# Swapping side chains on a minibinder for a glycosyl transferase

The target is a glycosyl transferase from Pseudomonadota.

Target sequence: MKILHVFETMPGGPATYFNEIVPSQISALGADNVRVIVPDAHVAFLKNTPSSSIATFVRRKRLTSLPALARAVLNEVKVFKPDLVHAHSTLAGGIVRVINAMPGKFPPVVYCPHGWVFDMETLGYFRHPARWAERILSPFADKIVAISGYEYEQGLKAGIPAKRMVVIENGISSQLPAVTPTEWADARTKVLFVGRLDWQKGVDILLRAAAELKDEAVFRVIGAHVTTKNDLTDALPANVELLGWRSSEDITGQMAVCDVVAMPSRWEGFGLVALEAMRSRKPVIASAVGGLQSVVSDEKTGLLFPPGDHKALAAAIASRSSEDWAQMGAAGYVRFVERYRSERTVEELMQLYRRVVDDWPVEKRRIA

Starting binder: DFILLLAAFFFFYLAVRSGDPKLRDYYFKLFKKTLSKFLKAQGVDDEELKETDKDLDDFYDEYKDYIDDDFD

This is the structural model for those sequences.
Amino acid sequence: MKILHVFETMPGGPATYFNEIVPSQISALGADNVRVIVPDAHVAFLKNTPSSSIATFVRRKRLTSLPALARAVLNEVKVFKPDLVHAHSTLAGGIVRVINAMPGKFPPVVYCPHGWVFDMETLGYFRHPARWAERILSPFADKIVAISGYEYEQGLKAGIPAKRMVVIENGISSQLPAVTPTEWADARTKVLFVGRLDWQKGVDILLRAAAELKDEAVFRVIGAHVTTKNDLTDALPANVELLGWRSSEDITGQMAVCDVVAMPSRWEGFGLVALEAMRSRKPVIASAVGGLQSVVSDEKTGLLFPPGDHKALAAAIASRSSEDWAQMGAAGYVRFVERYRSERTVEELMQLYRRVVDDWPVEKRRIA
Amino acid sequence: DFILLLAAFFFFYLAVRSGDPKLRDYYFKLFKKTLSKFLKAQGVDDEELKETDKDLDDFYDEYKDYIDDDFD
Repeated sequence: MKILHVFETMPGGPATYFNEIVPSQISALGADNVRVIVPDAHVAFLKNTPSSSIATFVRRKRLTSLPALARAVLNEVKVFKPDLVHAHSTLAGGIVRVINAMPGKFPPVVYCPHGWVFDMETLGYFRHPARWAERILSPFADKIVAISGYEYEQGLKAGIPAKRMVVIENGISSQLPAVTPTEWADARTKVLFVGRLDWQKGVDILLRAAAELKDEAVFRVIGAHVTTKNDLTDALPANVELLGWRSSEDITGQMAVCDVVAMPSRWEGFGLVALEAMRSRKPVIASAVGGLQSVVSDEKTGLLFPPGDHKALAAAIASRSSEDWAQMGAAGYVRFVERYRSERTVEELMQLYRRVVDDWPVEKRRIA
Repeated sequence: DFILLLAAFFFFYLAVRSGDPKLRDYYFKLFKKTLSKFLKAQGVDDEELKETDKDLDDFYDEYKDYIDDDFD
């Protein structure tokens, strides 16, 4: 089975998803049977991927990049002869589905939005045309992969037929990264935050909660891209330590010694940090937003609180003993093993690909 | 501006639906012309417009070869 992956952009979530999934597909199928189209400027984001599996196009501004992407898709279909095309995110998904709608034989198409564009608050009133475009294009993907139950329900509300969609949840490797030895000795509740220090991740909500918990909790904050430390240090509570950017090994070490991981995000697509916490047997206190509502089992593997509500976050942190946090962490690990391993994501994708290819009519197949 | 984009989509639709190579070439030229006016109205500079036009021609040439191979 030959698989062509198509990406218009790689930094952030797409790179994370790619690196959890596609190297495993290469290992299972062989490098000659998996190819990825990516922007030339984004090749460095791909890990464990032979150069022979990589096809590029020149990236410009997003709209003016689309003809070069479209040409790359046609060329790779012609020369690589994939059995299936898996398009990732809105713009690549749009281009692949438009080409599939055009005359000519084209391979079966799997489309993963990686978060619907019409759920983005920053689009404002353009959310409505985006919703219609996704609905109109839905017949030109044989299957649409929703990364969570939440994303699936939003697709239904947008008018995308249930028969076109399948839920295949994101995952991370079951293998824990190498652990940097870490110490955190304190009688108070040890709360870890991991993420960018920005409005989306809600570090300001965490700091407000921390100011109310000086006798009950201590906080460590791991994050990149603090553009002005002065903005945070002006109001930094005494029970908060900023650790800056840390490696995966360092993050795993901090998770091993914390009591709970806090995710006070204002919005999240899936929330991979929650999976890392669960893999480390740590409970998650999370905003009830997006995919976090599916990942965190409220009152069982962690606690959900209303987004933006620092008082609810503080109350949640203070609500449990160390033993209760440990019990929730153990339950989170069981949930992770059952549902959120990337090995399961890879297996489910491969099963989907086989079903889509096996059901594909012979008369639609491109002649080799 | 929005009317230009709609017109470009319509010409693209006519091009891909045309069985006659001459009509297909004609509608594709109209598509490019209309899209270029839209992109210029969006602030795309002349250098990027030229590169986009070339990329569209390269895509169209690839597509023509693609459908010829498919229907032989």

All structures and binding outcomes here are computed predictions, not measurements.

## Design 1: Arg17 to Glu, Glu51 to Arg, Leu56 to Ile, Glu62 to Asp

Problem: The starting binder is the baseline, the best design so far. Its Arg17 grazes the target's Pro103, while Glu51, Leu56 and Glu62 meet the target's Arg60, Pro67 and Leu74/Asn75, respectively. What do these swaps do?

Solution: The result is a poorer predicted binder, with no reliable placement. Arg51 may repel the target's Arg60, though any swap could contribute.

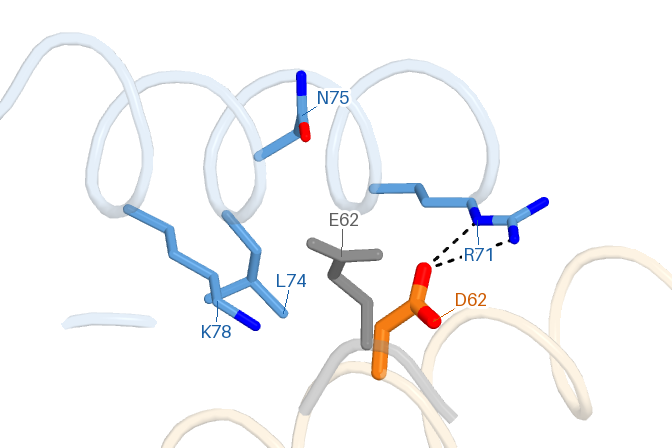
Glu62 to Asp near the target's Leu74, Asn75 and Lys78, with old side chains gray, new ones orange and target residues blue. Only one of the repeated predictions is pictured each time, with dashes for its possible hydrogen bonds; the discussion ignores those that don't recur across predictions.

## Design 2: Val16 to Thr, Asp58 to Gly, Tyr66 to Arg, Asp70 to Ser

Problem: Val16 touches the target's Met102 and Pro103, and Asp58 pairs with the target's Arg71. Tyr66 and Asp70 both bond to the target's Arg366 and Lys105 backbone. Will binding change?

Solution: This design is more likely to bind, by the model, and becomes the baseline. Thr16 retains the target's Met102 and Arg66 the backbone bond, while Gly58 and Ser70 make only faint contact. Binder Asp55 gains the target's Pro67 and Ala68, perhaps offsetting the lost salt bridges.

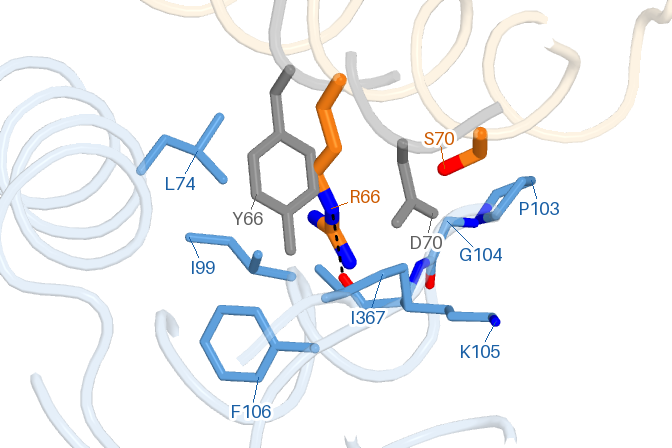
Tyr66 to Arg and Asp70 to Ser beside the target's Leu74, Gly104 and Lys105.

## Design 3: Phe12 to Tyr, Asp55 to Glu, Arg66 to Met

Problem: Phe12 rests on the target's Met102, Asp55 pairs with the target's Arg60, and Arg66 bonds to the target's Lys105 backbone. How do these replacements fare?

Solution: They are expected to hurt badly, and no dependable complex emerges. Methionine lacks arginine's hydrogen-bond donors and glutamate extends the acid's reach, so either may matter.

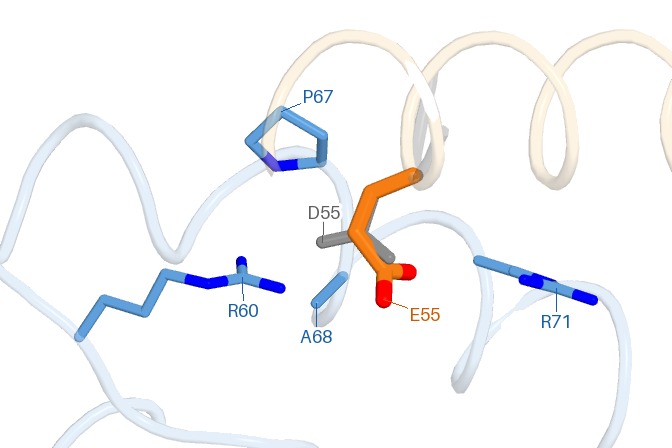
Asp55 to Glu near the target's Arg60, Pro67 and Arg71.

## Design 4: Phe9 to Ile, Glu51 to Asp, Thr52 to Met

Problem: Phe9 makes no lasting contact, Glu51 pairs with the target's Arg60, and Thr52 touches the target's Pro67. What follows from shortening the acid and enlarging its neighbour?

Solution: A better predicted binder results, and all three swaps carry forward. Asp51 keeps the salt bridge and nestles against the target's Arg60, while Met52 spans the target's Thr64 and Pro67. Ile9 stays uninvolved, so the snugger fit of the other two is the likelier explanation.

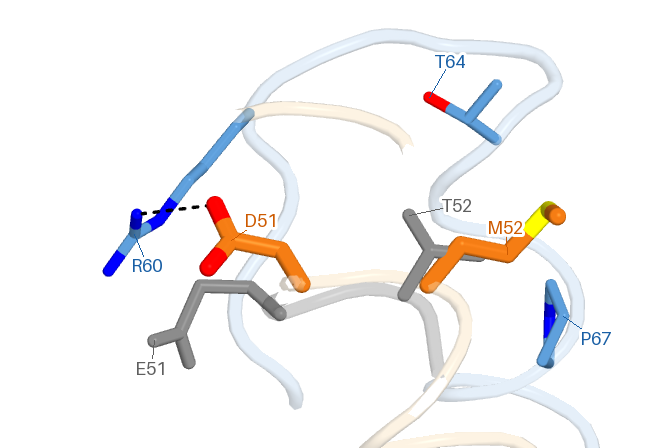
Thr52 to Met and Glu51 to Asp facing the target's Arg60, Thr64 and Pro67.

## Design 5: Glu48 to Arg

Problem: Glu48 lies against the target's Lys61 and hydrogen-bonds to the target's Thr64. What does reversing its charge do?

Solution: By the model, the design is far less likely to bind. Arg48 still touches the target's Lys61 but loses the target's Thr64. It probably suffers from both the missing bond and the positive surroundings.

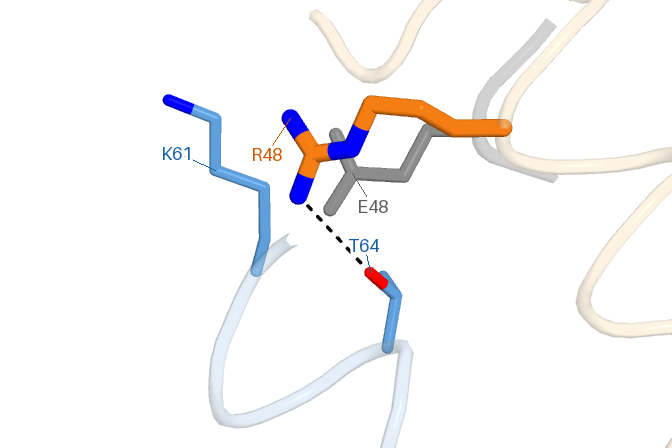
Glu48 to Arg beside the target's Lys61 and Thr64.

## Design 6: Leu39 to Tyr, Phe59 to Met, Arg66 to Trp

Problem: Leu39 skims the target's Thr64. Phe59 sits among the target's Ala70, Arg71, Leu74, Ile99 and Met102, and Arg66 bonds to the target's Gly104 and Lys105 backbone. How does moving the aromatic rings play out?

Solution: This is a much poorer predicted binder, whose position remains uncertain. Losing the ring that fills the largely hydrophobic patch is a plausible cause, but no swap is isolated.

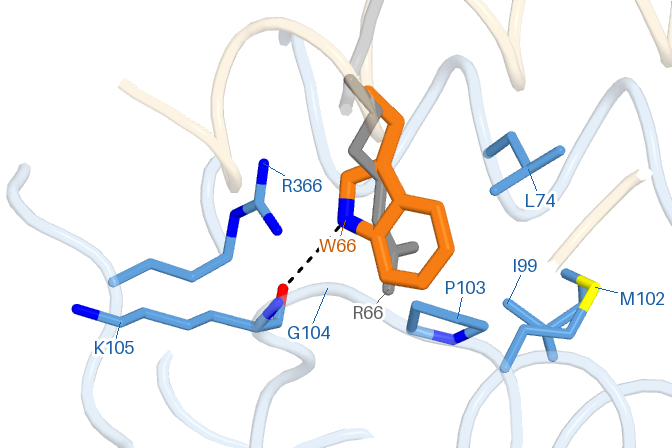
Arg66 to Trp near the target's Leu74, Gly104 and Lys105.

## Design 7: Asp51 to Glu, Met52 to Ile, Ile67 to Phe, Ser70 to Asp

Problem: Asp51, Met52 and Ile67 contact the target's Arg60, Thr64/Pro67 and Pro103, respectively, and Ser70 brushes the target's Gly104. What happens when two starting acids return alongside new hydrophobic shapes?

Solution: The swaps are expected to hurt greatly, and the model finds no convincing arrangement. Both acids worked in earlier complexes, which casts some suspicion on branched Ile52 or bulky Phe67.

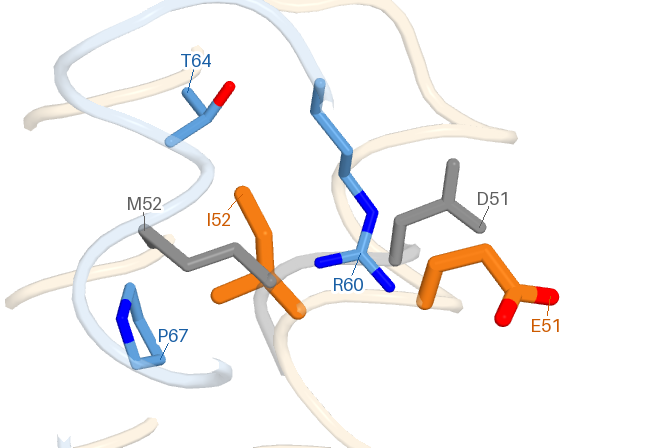
Met52 to Ile and Asp51 to Glu near the target's Arg60, Thr64 and Pro67.

## Design 8: Glu62 to Leu

Problem: Glu62 touches the target's Leu74 and forms a salt bridge with the target's Lys78. How does a nonpolar side chain compare?

Solution: Leucine makes a far better predicted binder, the new baseline. It lies against the target's Arg71, Leu74 and Asn75, and binder Asp55 gains a salt bridge to that arginine. Covering the nonpolar surface probably outweighs an exposed charge pair, which water weakens.

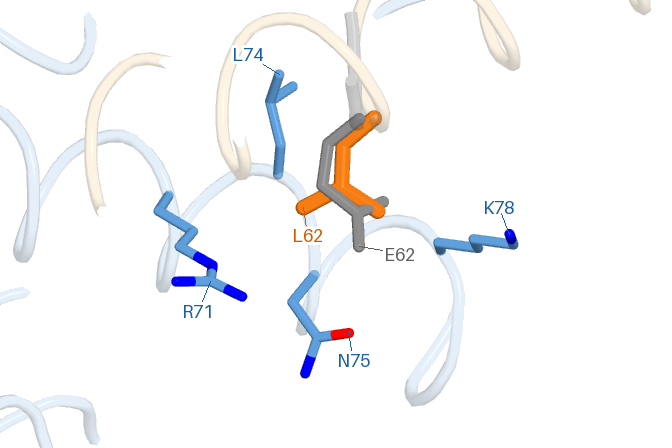
Glu62 to Leu among the target's Arg71, Leu74, Asn75 and Lys78.

## Design 9: Met52 to Ile, Asp55 to Glu, Arg66 to Phe, Ile67 to Phe

Problem: Met52 covers the target's Thr64 and Pro67, and Asp55 bridges the target's Arg60 and Arg71. Arg66 and Ile67 touch the target's Gly104 and Pro103, respectively. Do these swaps suit the site?

Solution: The model makes binding much less likely. Ile52 keeps its partners and Phe66 gains the target's Leu74 and Val77, but Glu55 loses the target's Arg60 and Phe67 has no stable contact. Those losses may outweigh the gains.

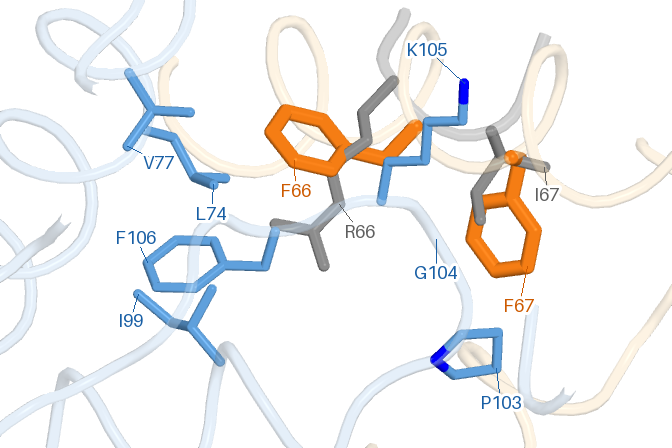
Arg66 to Phe and Ile67 to Phe near the target's Leu74, Val77 and Pro103.

## Design 10: Phe38 to Trp, Arg66 to Tyr, Phe71 to Glu

Problem: Neither phenylalanine consistently reaches the target, while Arg66 touches the target's Gly104. What does restoring tyrosine in this company do?

Solution: The design is about equally likely to bind, by the model, so the baseline stays. Trp38 and Glu71 remain uninvolved, and Tyr66 bonds to the target's Lys105 and Phe106 backbone. Tyrosine, like arginine, can donate hydrogen bonds, which may let it stand in.

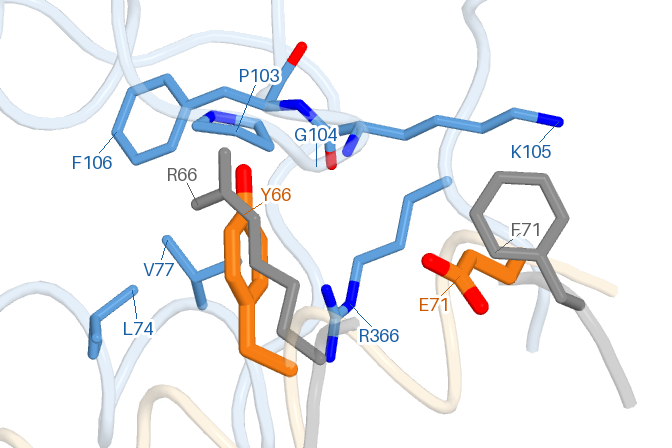
Arg66 to Tyr and Phe71 to Glu, with the target's Leu74, Lys105 and Phe106.

## Design 11: Asp1 to Ser, Ile67 to Leu, Phe71 to Gln

Problem: Of these residues, only Ile67 regularly meets the target, at Pro103. Do the swaps matter?

Solution: Together they are expected to help, and they enter the baseline. Leu67 keeps the same partner, while Ser1 and Gln71 have none, so the contacts do not explain the gain.

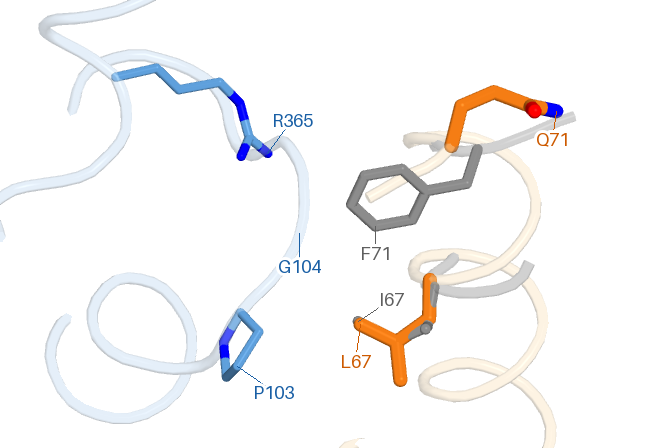
Ile67 to Leu and Phe71 to Gln, with the target's Pro103 and Gly104.

## Design 12: Glu48 to Gln, Asp51 to Thr, Asp55 to Phe, Leu67 to Ala

Problem: The three acids engage the target's Thr64, Arg60 and Arg71, and Leu67 leans on the target's Pro103. How do neutral replacements and a shorter residue 67 fare?

Solution: They give a far poorer predicted binder that cannot be placed with certainty. Removing the negative charge opposite the target's arginines is a likely contributor.

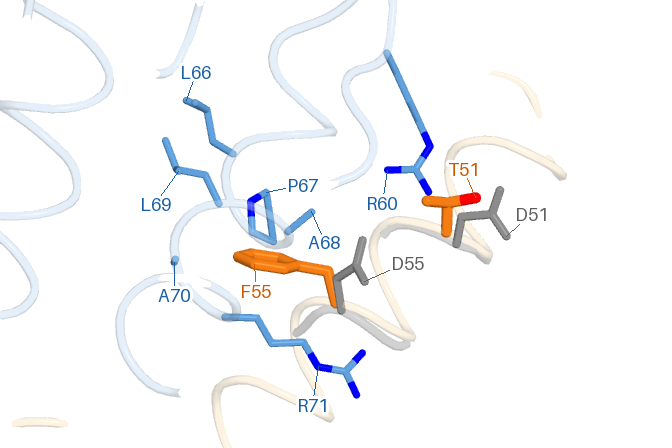
Asp55 to Phe and Asp51 to Thr, overlaid on the baseline pose near the target's Arg60, Pro67 and Arg71.

## Design 13: Asp55 to Leu, Phe59 to Met, Ser70 to Ala

Problem: Asp55 bridges the target's Arg60 and Arg71, Phe59 fills the patch around the target's Leu74, and Ser70 bonds to the target's Lys105 backbone. What do these nonpolar replacements do?

Solution: Binding becomes far less likely, by the model, and the binder shifts. Leu55 meets the target's Leu66 and Pro67 without salt bridges, Met59 moves to the target's Pro67, Ala70 and Ile95, and binder Ala70 loses the backbone bond. The old side chains probably helped fix the helix in place.

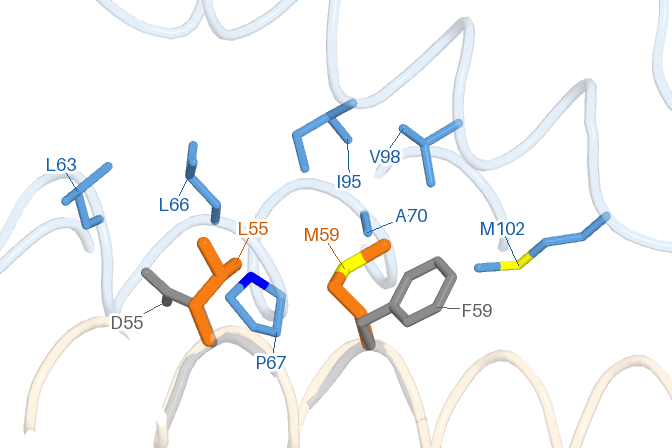
Phe59 to Met and Asp55 to Leu, with the old binder overlaid on the new pose near the target's Leu66, Pro67 and Ile95.

## Design 14: Glu48 to Arg

Problem: Glu48 still hydrogen-bonds to the target's Thr64. How does this swap fare on the current baseline?

Solution: It is again expected to hurt. Arg48 loses that bond and sits near the like-charged target Lys61, while binder Asp55 loses its salt bridge to the target's Arg60. Repulsion may unsettle the neighbouring contacts.

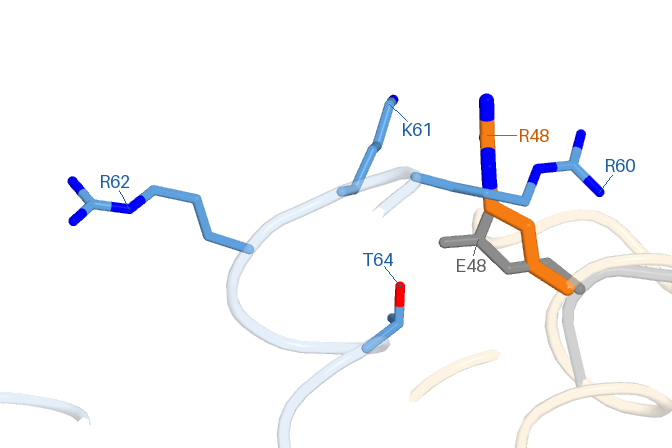
Glu48 to Arg near the target's Arg60, Lys61 and Thr64.

## What this target wants

Design 11 is the best overall, a far better predicted binder than the start, and combines the swaps of designs 2, 4, 8 and 11.

Final binder: SFILLLAAIFFFYLATRSGDPKLRDYYFKLFKKTLSKFLKAQGVDDEELKDMDKDLDGFYDLYKDRLDDSQD

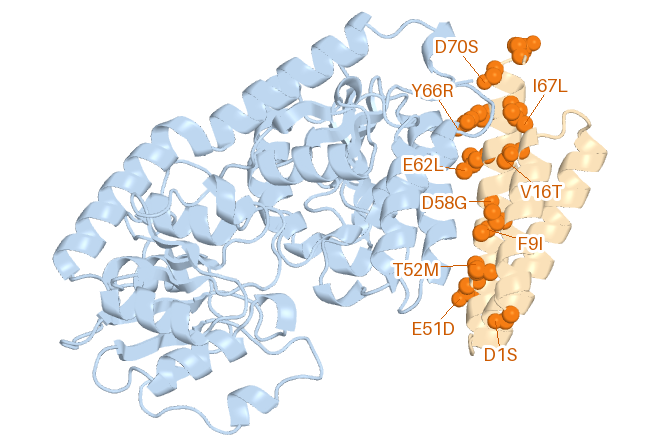
The final complex, with the target pale blue, the binder pale orange and side chains changed from the start as orange spheres.

The predictions favor a helix that is acidic at one end and hydrophobic in the middle. Binder Glu48, Asp51 and Asp55 engage the target's Thr64, Arg60 and Arg71. Binder Met52, Leu56, Phe59 and Leu62 cover the target's surface from Pro67 to Leu74, while binder Phe12, Tyr63 and Leu67 meet the target's Met102 and Pro103. At binder position 66, a hydrogen-bond donor, arginine or tyrosine, appears to suit the target's loop backbone.

The clearest predicted lessons, from single swaps, are to choose leucine over glutamate at binder position 62 and to avoid arginine at 48. Grouped swaps argue more tentatively against replacing the binder's Asp55 or Phe59, removing the acid at 51, or using isoleucine at 52 or phenylalanine at 67.